Interviewer: The target is a stress-response A/B barrel domain-containing protein from Pentapetalae, possibly just one domain of it: MEEAKGVVKHVLLAKFKEGTAQDQIDQLIKDYANLVNLIEPMKSFQWGKNVSIENLHQDFTHIFESTFESTEGVAEYVAHPAHVEYANLFLANLEKVLVIDYKPTTKVSNNQNDTTDRLQTLSSLYNCRISCKALEFIFTITSSFKAADVCVPKPTESLIFKSCSASSKSPMASS

The starting nanobody, numbered sequentially along its chain, is: QVQLQESGGGLVQAGGSLRLSCAASGNDSDLGAFGWYRQAPGKEREFVAAIFTNGSAAYADSVKGRFTISRDNAKNTVYLQMNSLKPEDTAVYYCASGPGDYWGQGTQVTVSS

Predicted structure:
């Protein structure tokens, strides 16, 4: 089956070298954004600073995302003279970098239109608001709420209605 | 909003030189990298050169060694010095800058053999 041409996301995680001046970082980011106008296959650009609070970020401080229409577009981008020169400048200022190119996977939307069933599924698996303090116990199955209580899926049908009821507190914002 | 104005095009003999200018104005004057593109009749627009905020430059293989891009940040102006011009360099030359997809209106360069 021939793959239809689709979106490819180019994701770059970065940590700048210690002591890099903020105005130098700002200039590098401005130049990065301008590649959209210099390199035709690069269709969009956005970036942000890491705001993760879970300490799973491996000290990456910045995220840069670009969009391409195909893996061939990414290859053209990588070989483009403007990219080659820019990459030399940008990477010289980084302590570390991680690049991932991926094609987004889209769930078939009409299979997920039953809102009632999906709320119960999501609550049991992914988006149960974990406002309890013991996050490592997503799997705890008990009728008592001890210090290890968390919003976790239970093997029972009623877990969704119970596990999210304690979400009114501000779990991580106070520290 | 940024406005880009190219100038410096014209008719020149093969082997001659021209210097193009691209002046940027507007309320987004804090621009990053600038680039030059060109488009010959019936052909796709092609990359010519780019210059980054620190002055580093990149060139298409077809113009490397003959063209030099430079910038004057105080004037918000970018230059393209074109030497050893060939008839194949005949095109409308455009400058581009900014994440807002800013483009000038172009300046015609015609190189006669």
């Amino acid at each position: 089956m021939e793959e239809a041409k689709g979106v490819v996301k180019h994701v770059l995680l970065a940590k700048f070298k210690e002591g890099t001046a903020q105005d130098q970082i700002d200039q590098l980011i401005k130049d990065y954004a301008n590649l959209v106008n210099l390199i035709e296959p690069m269709k969009s650009f956005q970036w942000g600073k890491n705001v993760s609070i879970e300490n799973l970020h491996q000290d990456f401080t910045h995220i840069f995302e670009s969009t391409f229409e195909s893996t061939e577009g990414v290859a053209e981008y990588v070989a483009h003279p403007a990219h080659v020169e820019y990459a030399n400048l940008f990477l010289a200022n980084l302590e570390k970098v991680l690049v991932i190119d991926y094609k987004p996977t889209t769930k078939v939307s009409n299979n997920q239109n039953d809102t009632t069933d999906r709320l119960q599924t999501l609550s049991s698996l992914y988006n149960c608001r974990i406002s309890c303090k013991a996050l490592e116990f997503i799997f705890t199955i008990t009728s008592s709420f001890k210090a290890a209580d968390v919003c976790v899926p239970k093997p029972t049908e009623s877990l969704i209605f119970k596990s999210c009821s304690a979400s009114s507190k501000s779990p991580m914002a106070s520290s | 909003q940024v406005q880009l104005q190219e100038s410096g095009g014209g008719l020149v003999q093969a082997g001659g030189s021209l210097r193009l200018s691209c002046a940027a104005s507007g309320n987004d004057s804090d621009l990053g990298a600038f680039g030059w593109y060109r488009q010959a009749p019936g052909k796709e627009r092609e990359f010519v050169a780019a210059i980054f905020t620190n002055g580093s430059a990149a060139y298409a293989d077809s113009v490397k060694g003959r063209f030099t891009i430079s910038r004057d940040n105080a004037k918000n102006t970018v230059y393209l010095q074109m030497n050893s011009l060939k008839p194949e360099d005949t095109a409308v030359y455009y400058c581009a800058s900014g994440p807002g997809d800013y483009w000038g209106q172009g300046t015609q360069v015609t190189v006669s053999s």

Designer: Every structure and effect on binding here is a prediction model's presumably reasonable guess, not a measurement.

Interviewer: What happens when the binder's CDR2 takes phenylalanine 52 to arginine and threonine 53 to tyrosine?

Designer: Phe52 rests against the target's Asp31, Leu35, Ala82, Glu85 and Tyr86, while Thr53 hydrogen-bonds to that same aspartate. The mutant ranks far worse, with no reliable docking. A charged chain may suit the ring's partly nonpolar site poorly, and tyrosine may crowd its neighbors, but the two effects can't be separated.

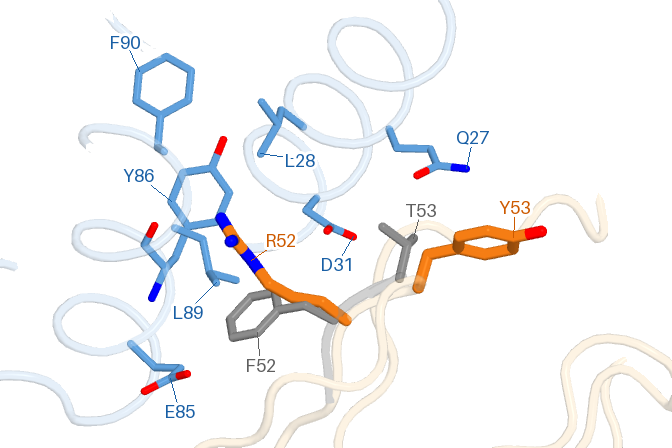
Phenylalanine 52 to arginine and threonine 53 to tyrosine near target Asp31, Glu85 and Tyr86, with old side chains gray, new ones orange and target residues blue. In every panel, a dashed line is a polar contact in that particular model; only those that persist from model to model count as bonds in the text.

Interviewer: And glycine 98 to phenylalanine, in CDR3?

Designer: Gly98 hydrogen-bonds through its backbone to target Asn37. This edit is predicted to diminish binding sharply. No convincing complex emerges; perhaps the loop needs glycine's flexibility or lacks room for a ring.

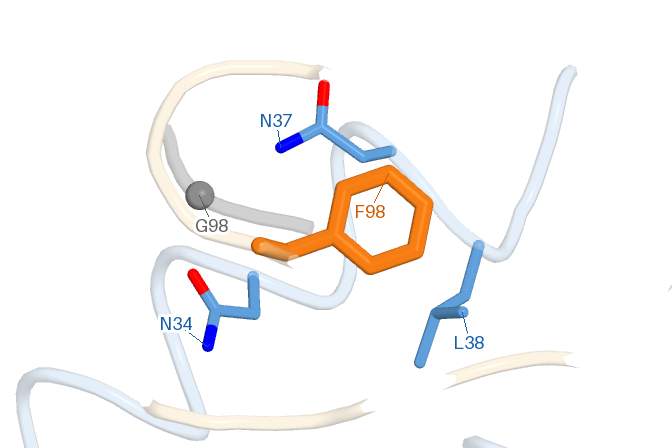
Glycine 98 to phenylalanine beside target Asn34, Asn37 and Leu38.

Interviewer: What about leucine 31 to glutamate with glycine 35 to glutamine, in CDR1?

Designer: The binder's Leu31 only grazes target Lys30, and Gly35 grazes target Leu38. The pair is predicted to destabilize the complex severely, leaving its arrangement uncertain. Such faint contacts explain little, though a side chain at 35 might take space the target's leucine needs.

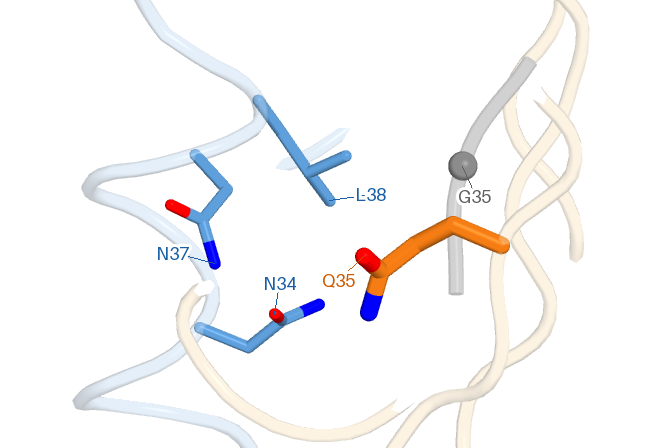
Glycine 35 to glutamine near target Asn34, Asn37 and Leu38.

Interviewer: Suppose we combine glycine 32 to asparagine with serine 97 to asparagine.

Designer: Gly32, in CDR1, lightly brushes target Lys30, Asp31 and Asn34; Ser97, in CDR3, makes a backbone hydrogen bond to target Asn37. The mutant is predicted to bind more weakly. The new Asn32 leans on the lysine, but the bond from 97 disappears, as does one from the binder's framework Tyr37 to the backbone of target Ile39. Those losses probably outweigh the gain.

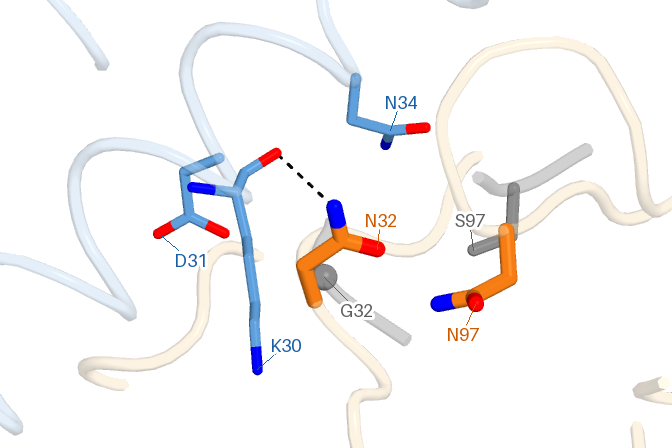
Glycine 32 to asparagine and serine 97 to asparagine, with target Lys30, Asp31 and Asn34.

Interviewer: How do threonine 53 to serine and aspartate 101 to serine fare?

Designer: Thr53 lies against target Asp31 and bonds to it through both backbone and side chain; Asp101, in CDR3, just reaches target Asn37. This mutant ranks better and becomes the current lead. Ser53 keeps both bonds and adds one to target Gln27, while the binder's Tyr37 gains contact with target Asn37. Dropping a methyl may free the hydroxyl to reach both partners. Ser101 has no lasting contact, yet removing its charge could also contribute.

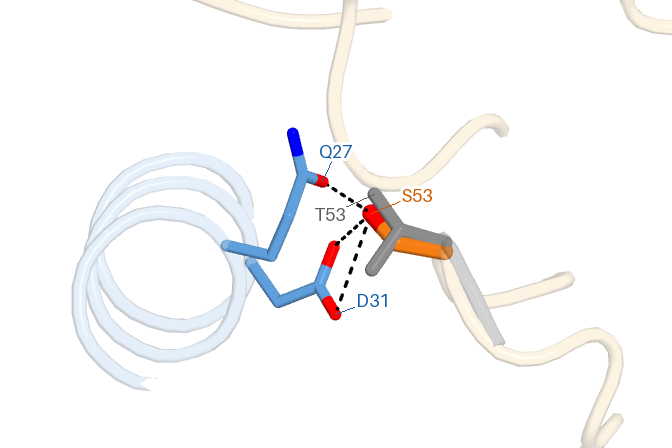
Threonine 53 to serine beside target Gln27 and Asp31.

Interviewer: On that lead, what do alanine 33 to methionine and glycine 98 to glutamine do?

Designer: Ala33, in CDR1, sits by target Asp31 and Asn34, bonding through its backbone, and Gly98's backbone bonds to target Asn37. Together the edits are predicted to diminish binding greatly. Met33 reaches target Asn34, Leu35 and Leu38, and Gln98 keeps the backbone bond. However, binder Phe52 loses target Leu35, and binder Tyr37 loses target Asn37. The extra bulk seems to displace existing contacts.

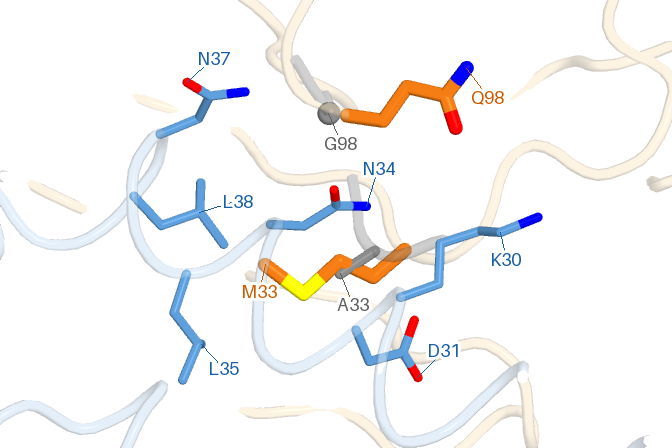
Alanine 33 to methionine and glycine 98 to glutamine, with target Asn34, Leu35, Asn37 and Leu38.

Interviewer: Then aspartate 30 to tryptophan with proline 99 to lysine?

Designer: Asp30, in CDR1, forms a salt bridge and a backbone hydrogen bond with target Lys30. Pro99, in CDR3, skims target Asn34 and Asn37. The result ranks worse than the current lead. Trp30 finds no stable partner, Lys99 still only skims, and binder Tyr37 loses its bonds to the backbone of target Asn37 and Ile39. Giving up the charge pair is a plausible cause, though not an isolated one.

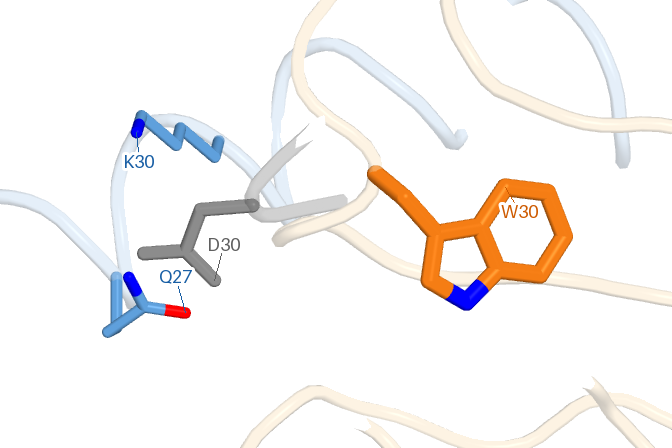
Aspartate 30 to tryptophan near target Gln27 and Lys30.

Interviewer: What comes of phenylalanine 52 to lysine and alanine 57 to histidine, both in CDR2?

Designer: Phe52 spans two target helices, touching Leu35 on one and Tyr86 on the other, whereas Ala57 hardly meets target Glu85. Much weaker binding is predicted, and the nanobody has no clear placement. Despite the acidic residues nearby, lysine probably can't replace a broad, flat ring. The histidine's share is unknown.

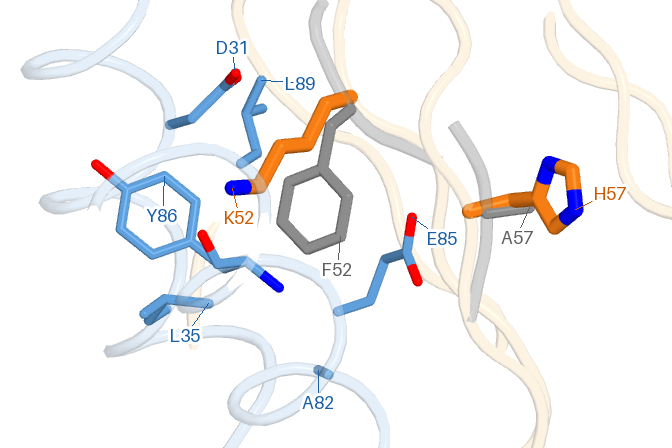
Phenylalanine 52 to lysine and alanine 57 to histidine, with target Leu35, Ala82, Glu85 and Tyr86.

Interviewer: And proline 99 to glutamine by itself?

Designer: Pro99 has only glancing contact with target Asn34 and Asn37. The edit is predicted to boost binding, so it joins the current lead. Gln99 hydrogen-bonds to that Asn34 and lies along target Lys30. Binder Ala33 settles against the same asparagine but loses its backbone bond to target Asp31, and binder Tyr37 lets go of target Asn37. An amide can donate and accept hydrogen bonds, which proline's side chain cannot, and that likely pays for the losses.

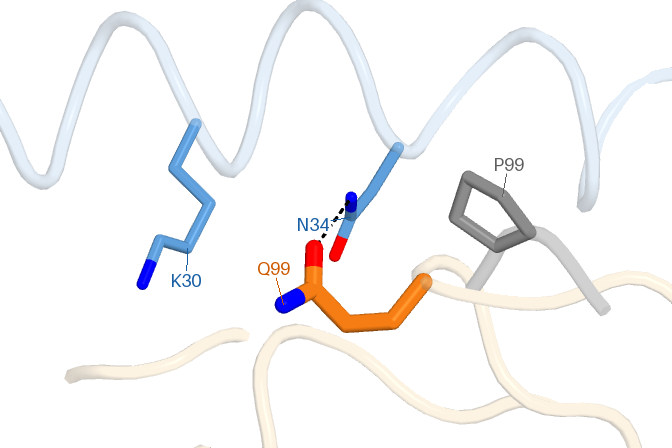
Proline 99 to glutamine beside target Lys30 and Asn34.

Interviewer: How about alanine 58 to aspartate with serine 101 to arginine?

Designer: Ala58, in CDR2, nestles against target Pro81 and Glu85; Ser101 has no regular partner. These edits are predicted to destabilize the complex badly, and no trustworthy pose remains. Aspartate would bring bulk and negative charge next to a glutamate, although the arginine may matter too.

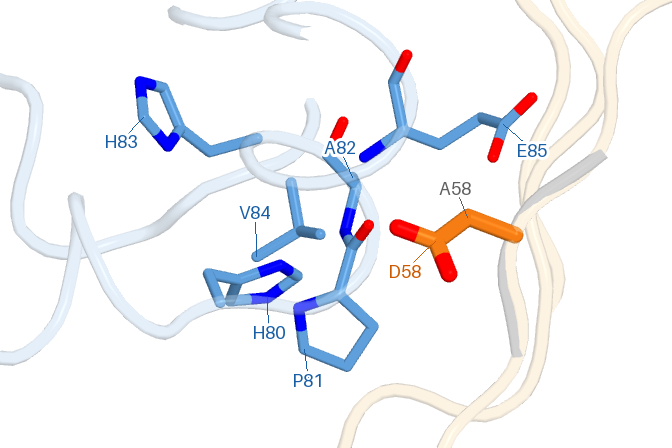
Alanine 58 to aspartate near target Pro81, Ala82 and Glu85.

Interviewer: What does leucine 31 to methionine do?

Designer: In the current lead, binder Leu31 makes no consistent contact with the target. The mutant ranks about the same and isn't kept. Met31 brushes target Lys30, and binder Asp30 gains a backbone bond to that lysine. Exchanging similar nonpolar side chains at the rim apparently matters little.

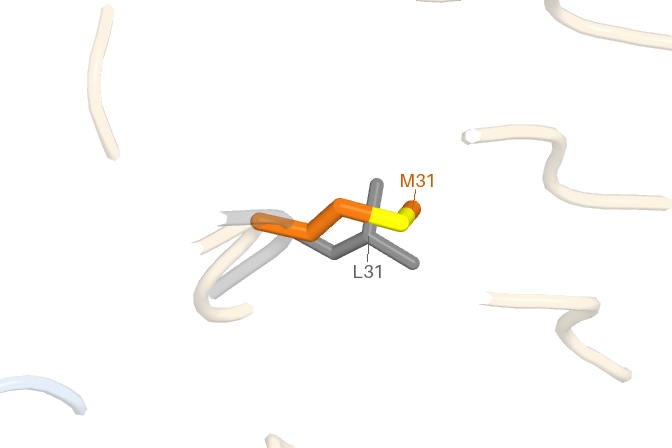
Leucine 31 to methionine, with no target residue close enough to draw.

Interviewer: And glycine 35 to phenylalanine?

Designer: Gly35 sits just within reach of target Leu38. The mutant is predicted to bind far more weakly, without a dependable binding mode. Both polar glutamine, in its earlier pairing, and nonpolar phenylalanine fare badly here, which suggests a shortage of room.

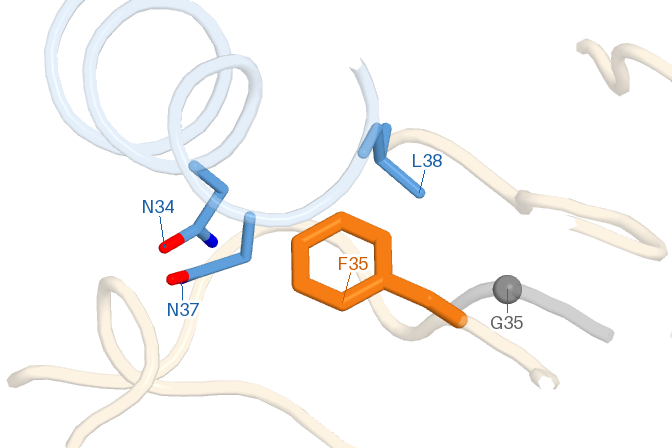
Glycine 35 to phenylalanine near target Asn34, Asn37 and Leu38.

Interviewer: What about phenylalanine 52 to serine?

Designer: The ring still covers target Asp31, Leu35, Ala82, Glu85 and Tyr86. Serine ranks far worse, and the model cannot place the binder with confidence. This edit stands alone and adds no charge, so losing the ring appears sufficient to explain the arginine and lysine mutants as well.

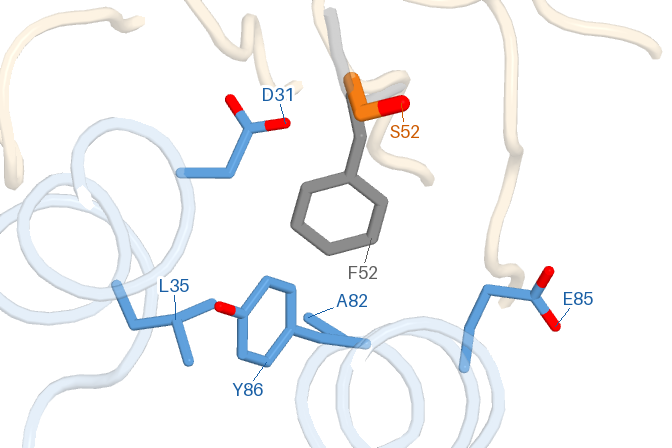
Phenylalanine 52 to serine among target Asp31, Leu35, Ala82, Glu85 and Tyr86.

Interviewer: Suppose leucine 31 to methionine comes with asparagine 54 to glycine.

Designer: Leu31 has no steady partner, and Asn54, in CDR2, lightly touches target Gln27, Asp31 and Leu89. This mutant is predicted to bind more tightly, and both edits enter the current lead. Met31 grazes target Lys30, while Gly54 stays near the glutamine and aspartate but leaves Leu89. Since methionine alone made little difference, glycine is the likelier source. The contacts don't explain the gain; glycine may ease the loop's turn.

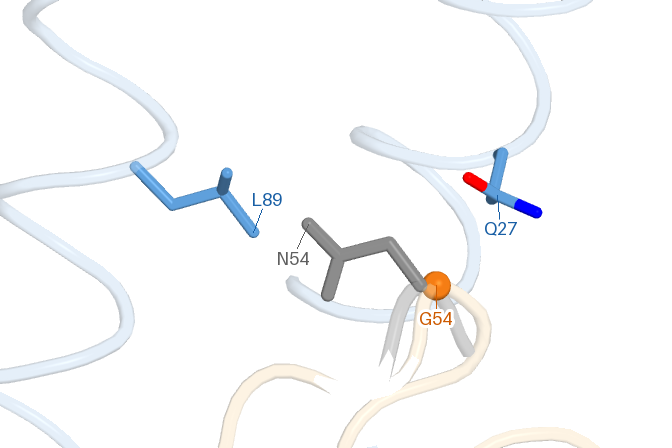
Asparagine 54 to glycine near target Gln27 and Leu89.

Interviewer: What follows from glycine 32 to glutamate and serine 56 to lysine?

Designer: Gly32 lies close to target Lys30, Asp31 and Asn34, and Ser56, in CDR2, rests on target Glu85. The pair is predicted to diminish binding drastically, with no well-defined complex. Each new charge has an opposite one nearby, but both long side chains may simply not fit. Asparagine at 32 also belonged to a lower-ranked mutant.

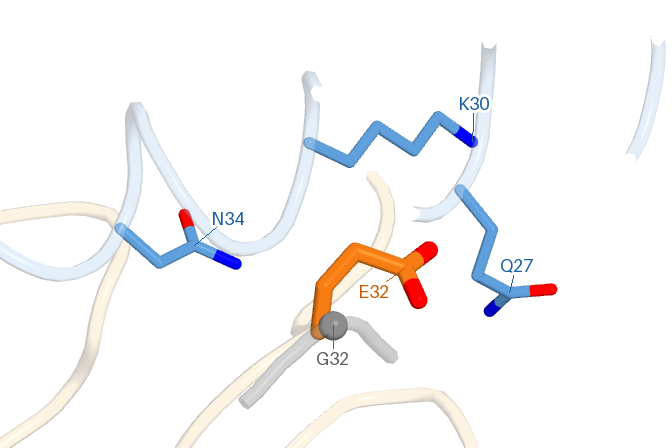
Glycine 32 to glutamate near target Gln27, Lys30 and Asn34.

Interviewer: And alanine 33 to glycine with serine 97 to leucine?

Designer: Ala33 presses against target Asn34 and bonds to it through the backbone; Ser97 now only skirts target Asn37 and Leu38. The combination ranks much worse. Gly33 keeps the bond but loses the packing, and Leu97 makes only faint contacts, though binder Ala50 gains contact with target Leu38. The missing methyl or the bulky leucine could be responsible.

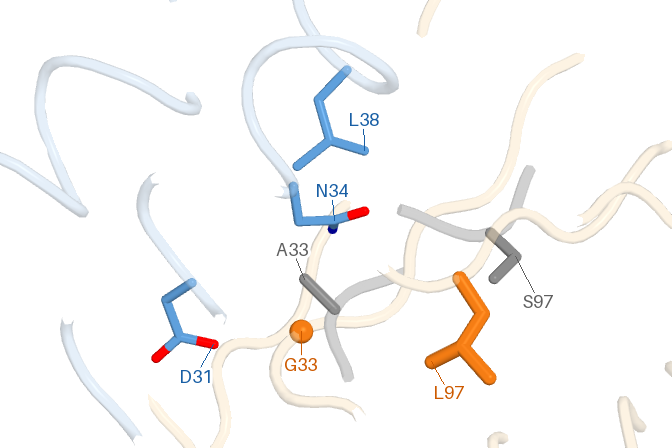
Alanine 33 to glycine and serine 97 to leucine, with target Asp31, Asn34 and Leu38.

Interviewer: How do alanine 33 to valine and alanine 96 to valine compare?

Designer: Ala33 has that same hold on target Asn34, and Ala96, in CDR3, just meets target Leu38. Predicted binding is essentially unchanged, so the current lead stays. Val33 keeps the bond and adds contact with target Asp31 and Leu38, while Val96 remains peripheral. Binder Tyr37 gains a hydrogen bond to target His80, but binder Phe52 loses target Leu35. The gains and loss seem to cancel.

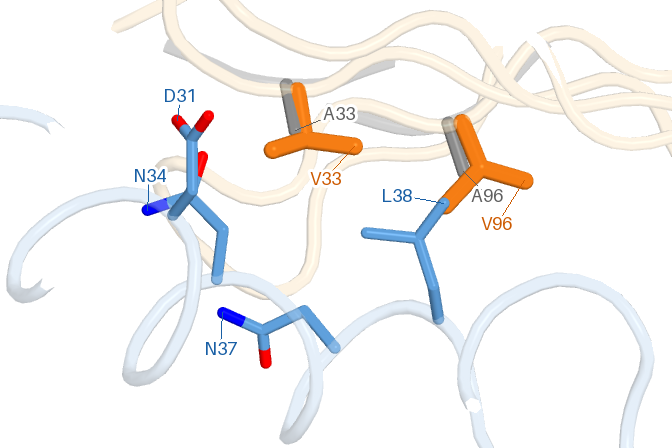
Alanine 33 to valine and alanine 96 to valine, with target Asp31, Asn34, Asn37 and Leu38.

Interviewer: What about alanine 58 to lysine?

Designer: Ala58 fits against target Pro81 and Glu85. Lysine is predicted to destabilize the complex strongly, and no credible docking appears. With both charges faring badly here, aspartate as part of a pair, the spot probably wants something small and uncharged.

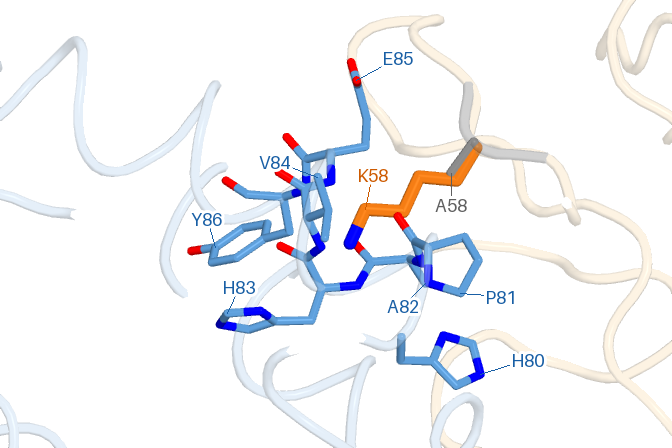
Alanine 58 to lysine near target Pro81, Ala82 and Glu85.

Interviewer: Which design comes out best overall?

Designer: The one carrying leucine 31 to methionine, threonine 53 to serine, asparagine 54 to glycine, proline 99 to glutamine and aspartate 101 to serine. It ranks far better than the start, and its interface is confidently predicted: QVQLQESGGGLVQAGGSLRLSCAASGNDSDMGAFGWYRQAPGKEREFVAAIFSGGSAAYADSVKGRFTISRDNAKNTVYLQMNSLKPEDTAVYYCASGQGSYWGQGTQVTVSS

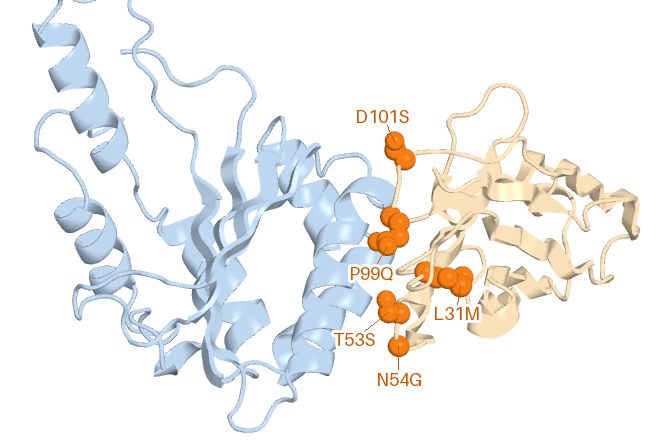
The whole final complex, with the target pale blue, the binder pale orange and side chains that differ from the start as orange spheres.

Interviewer: So what does this target want from a binder?

Designer: The predictions favor an aromatic anchor, Phe52, bridging the target helices that carry Leu35 and Tyr86. The binder's framework helps, with Tyr37 on target Leu38 and Phe47 on target His80, Pro81 and Ala82. Around these, they favor well-placed polar groups: binder Asp30 paired with target Lys30, Ser53 bonding to target Asp31, and Gln99 to target Asn34.

Elsewhere on the binder, they favor small residues: glycine at 32, 35, 54 and 98, serine at 56 and 97, and alanine at 58 and 33, where valine also seems tolerable. Several of these preferences rest only on paired edits. They disfavor removing the ring at 52, adding bulk where the backbone approaches the target closely, and inserting a long charged side chain merely because an opposite charge lies nearby.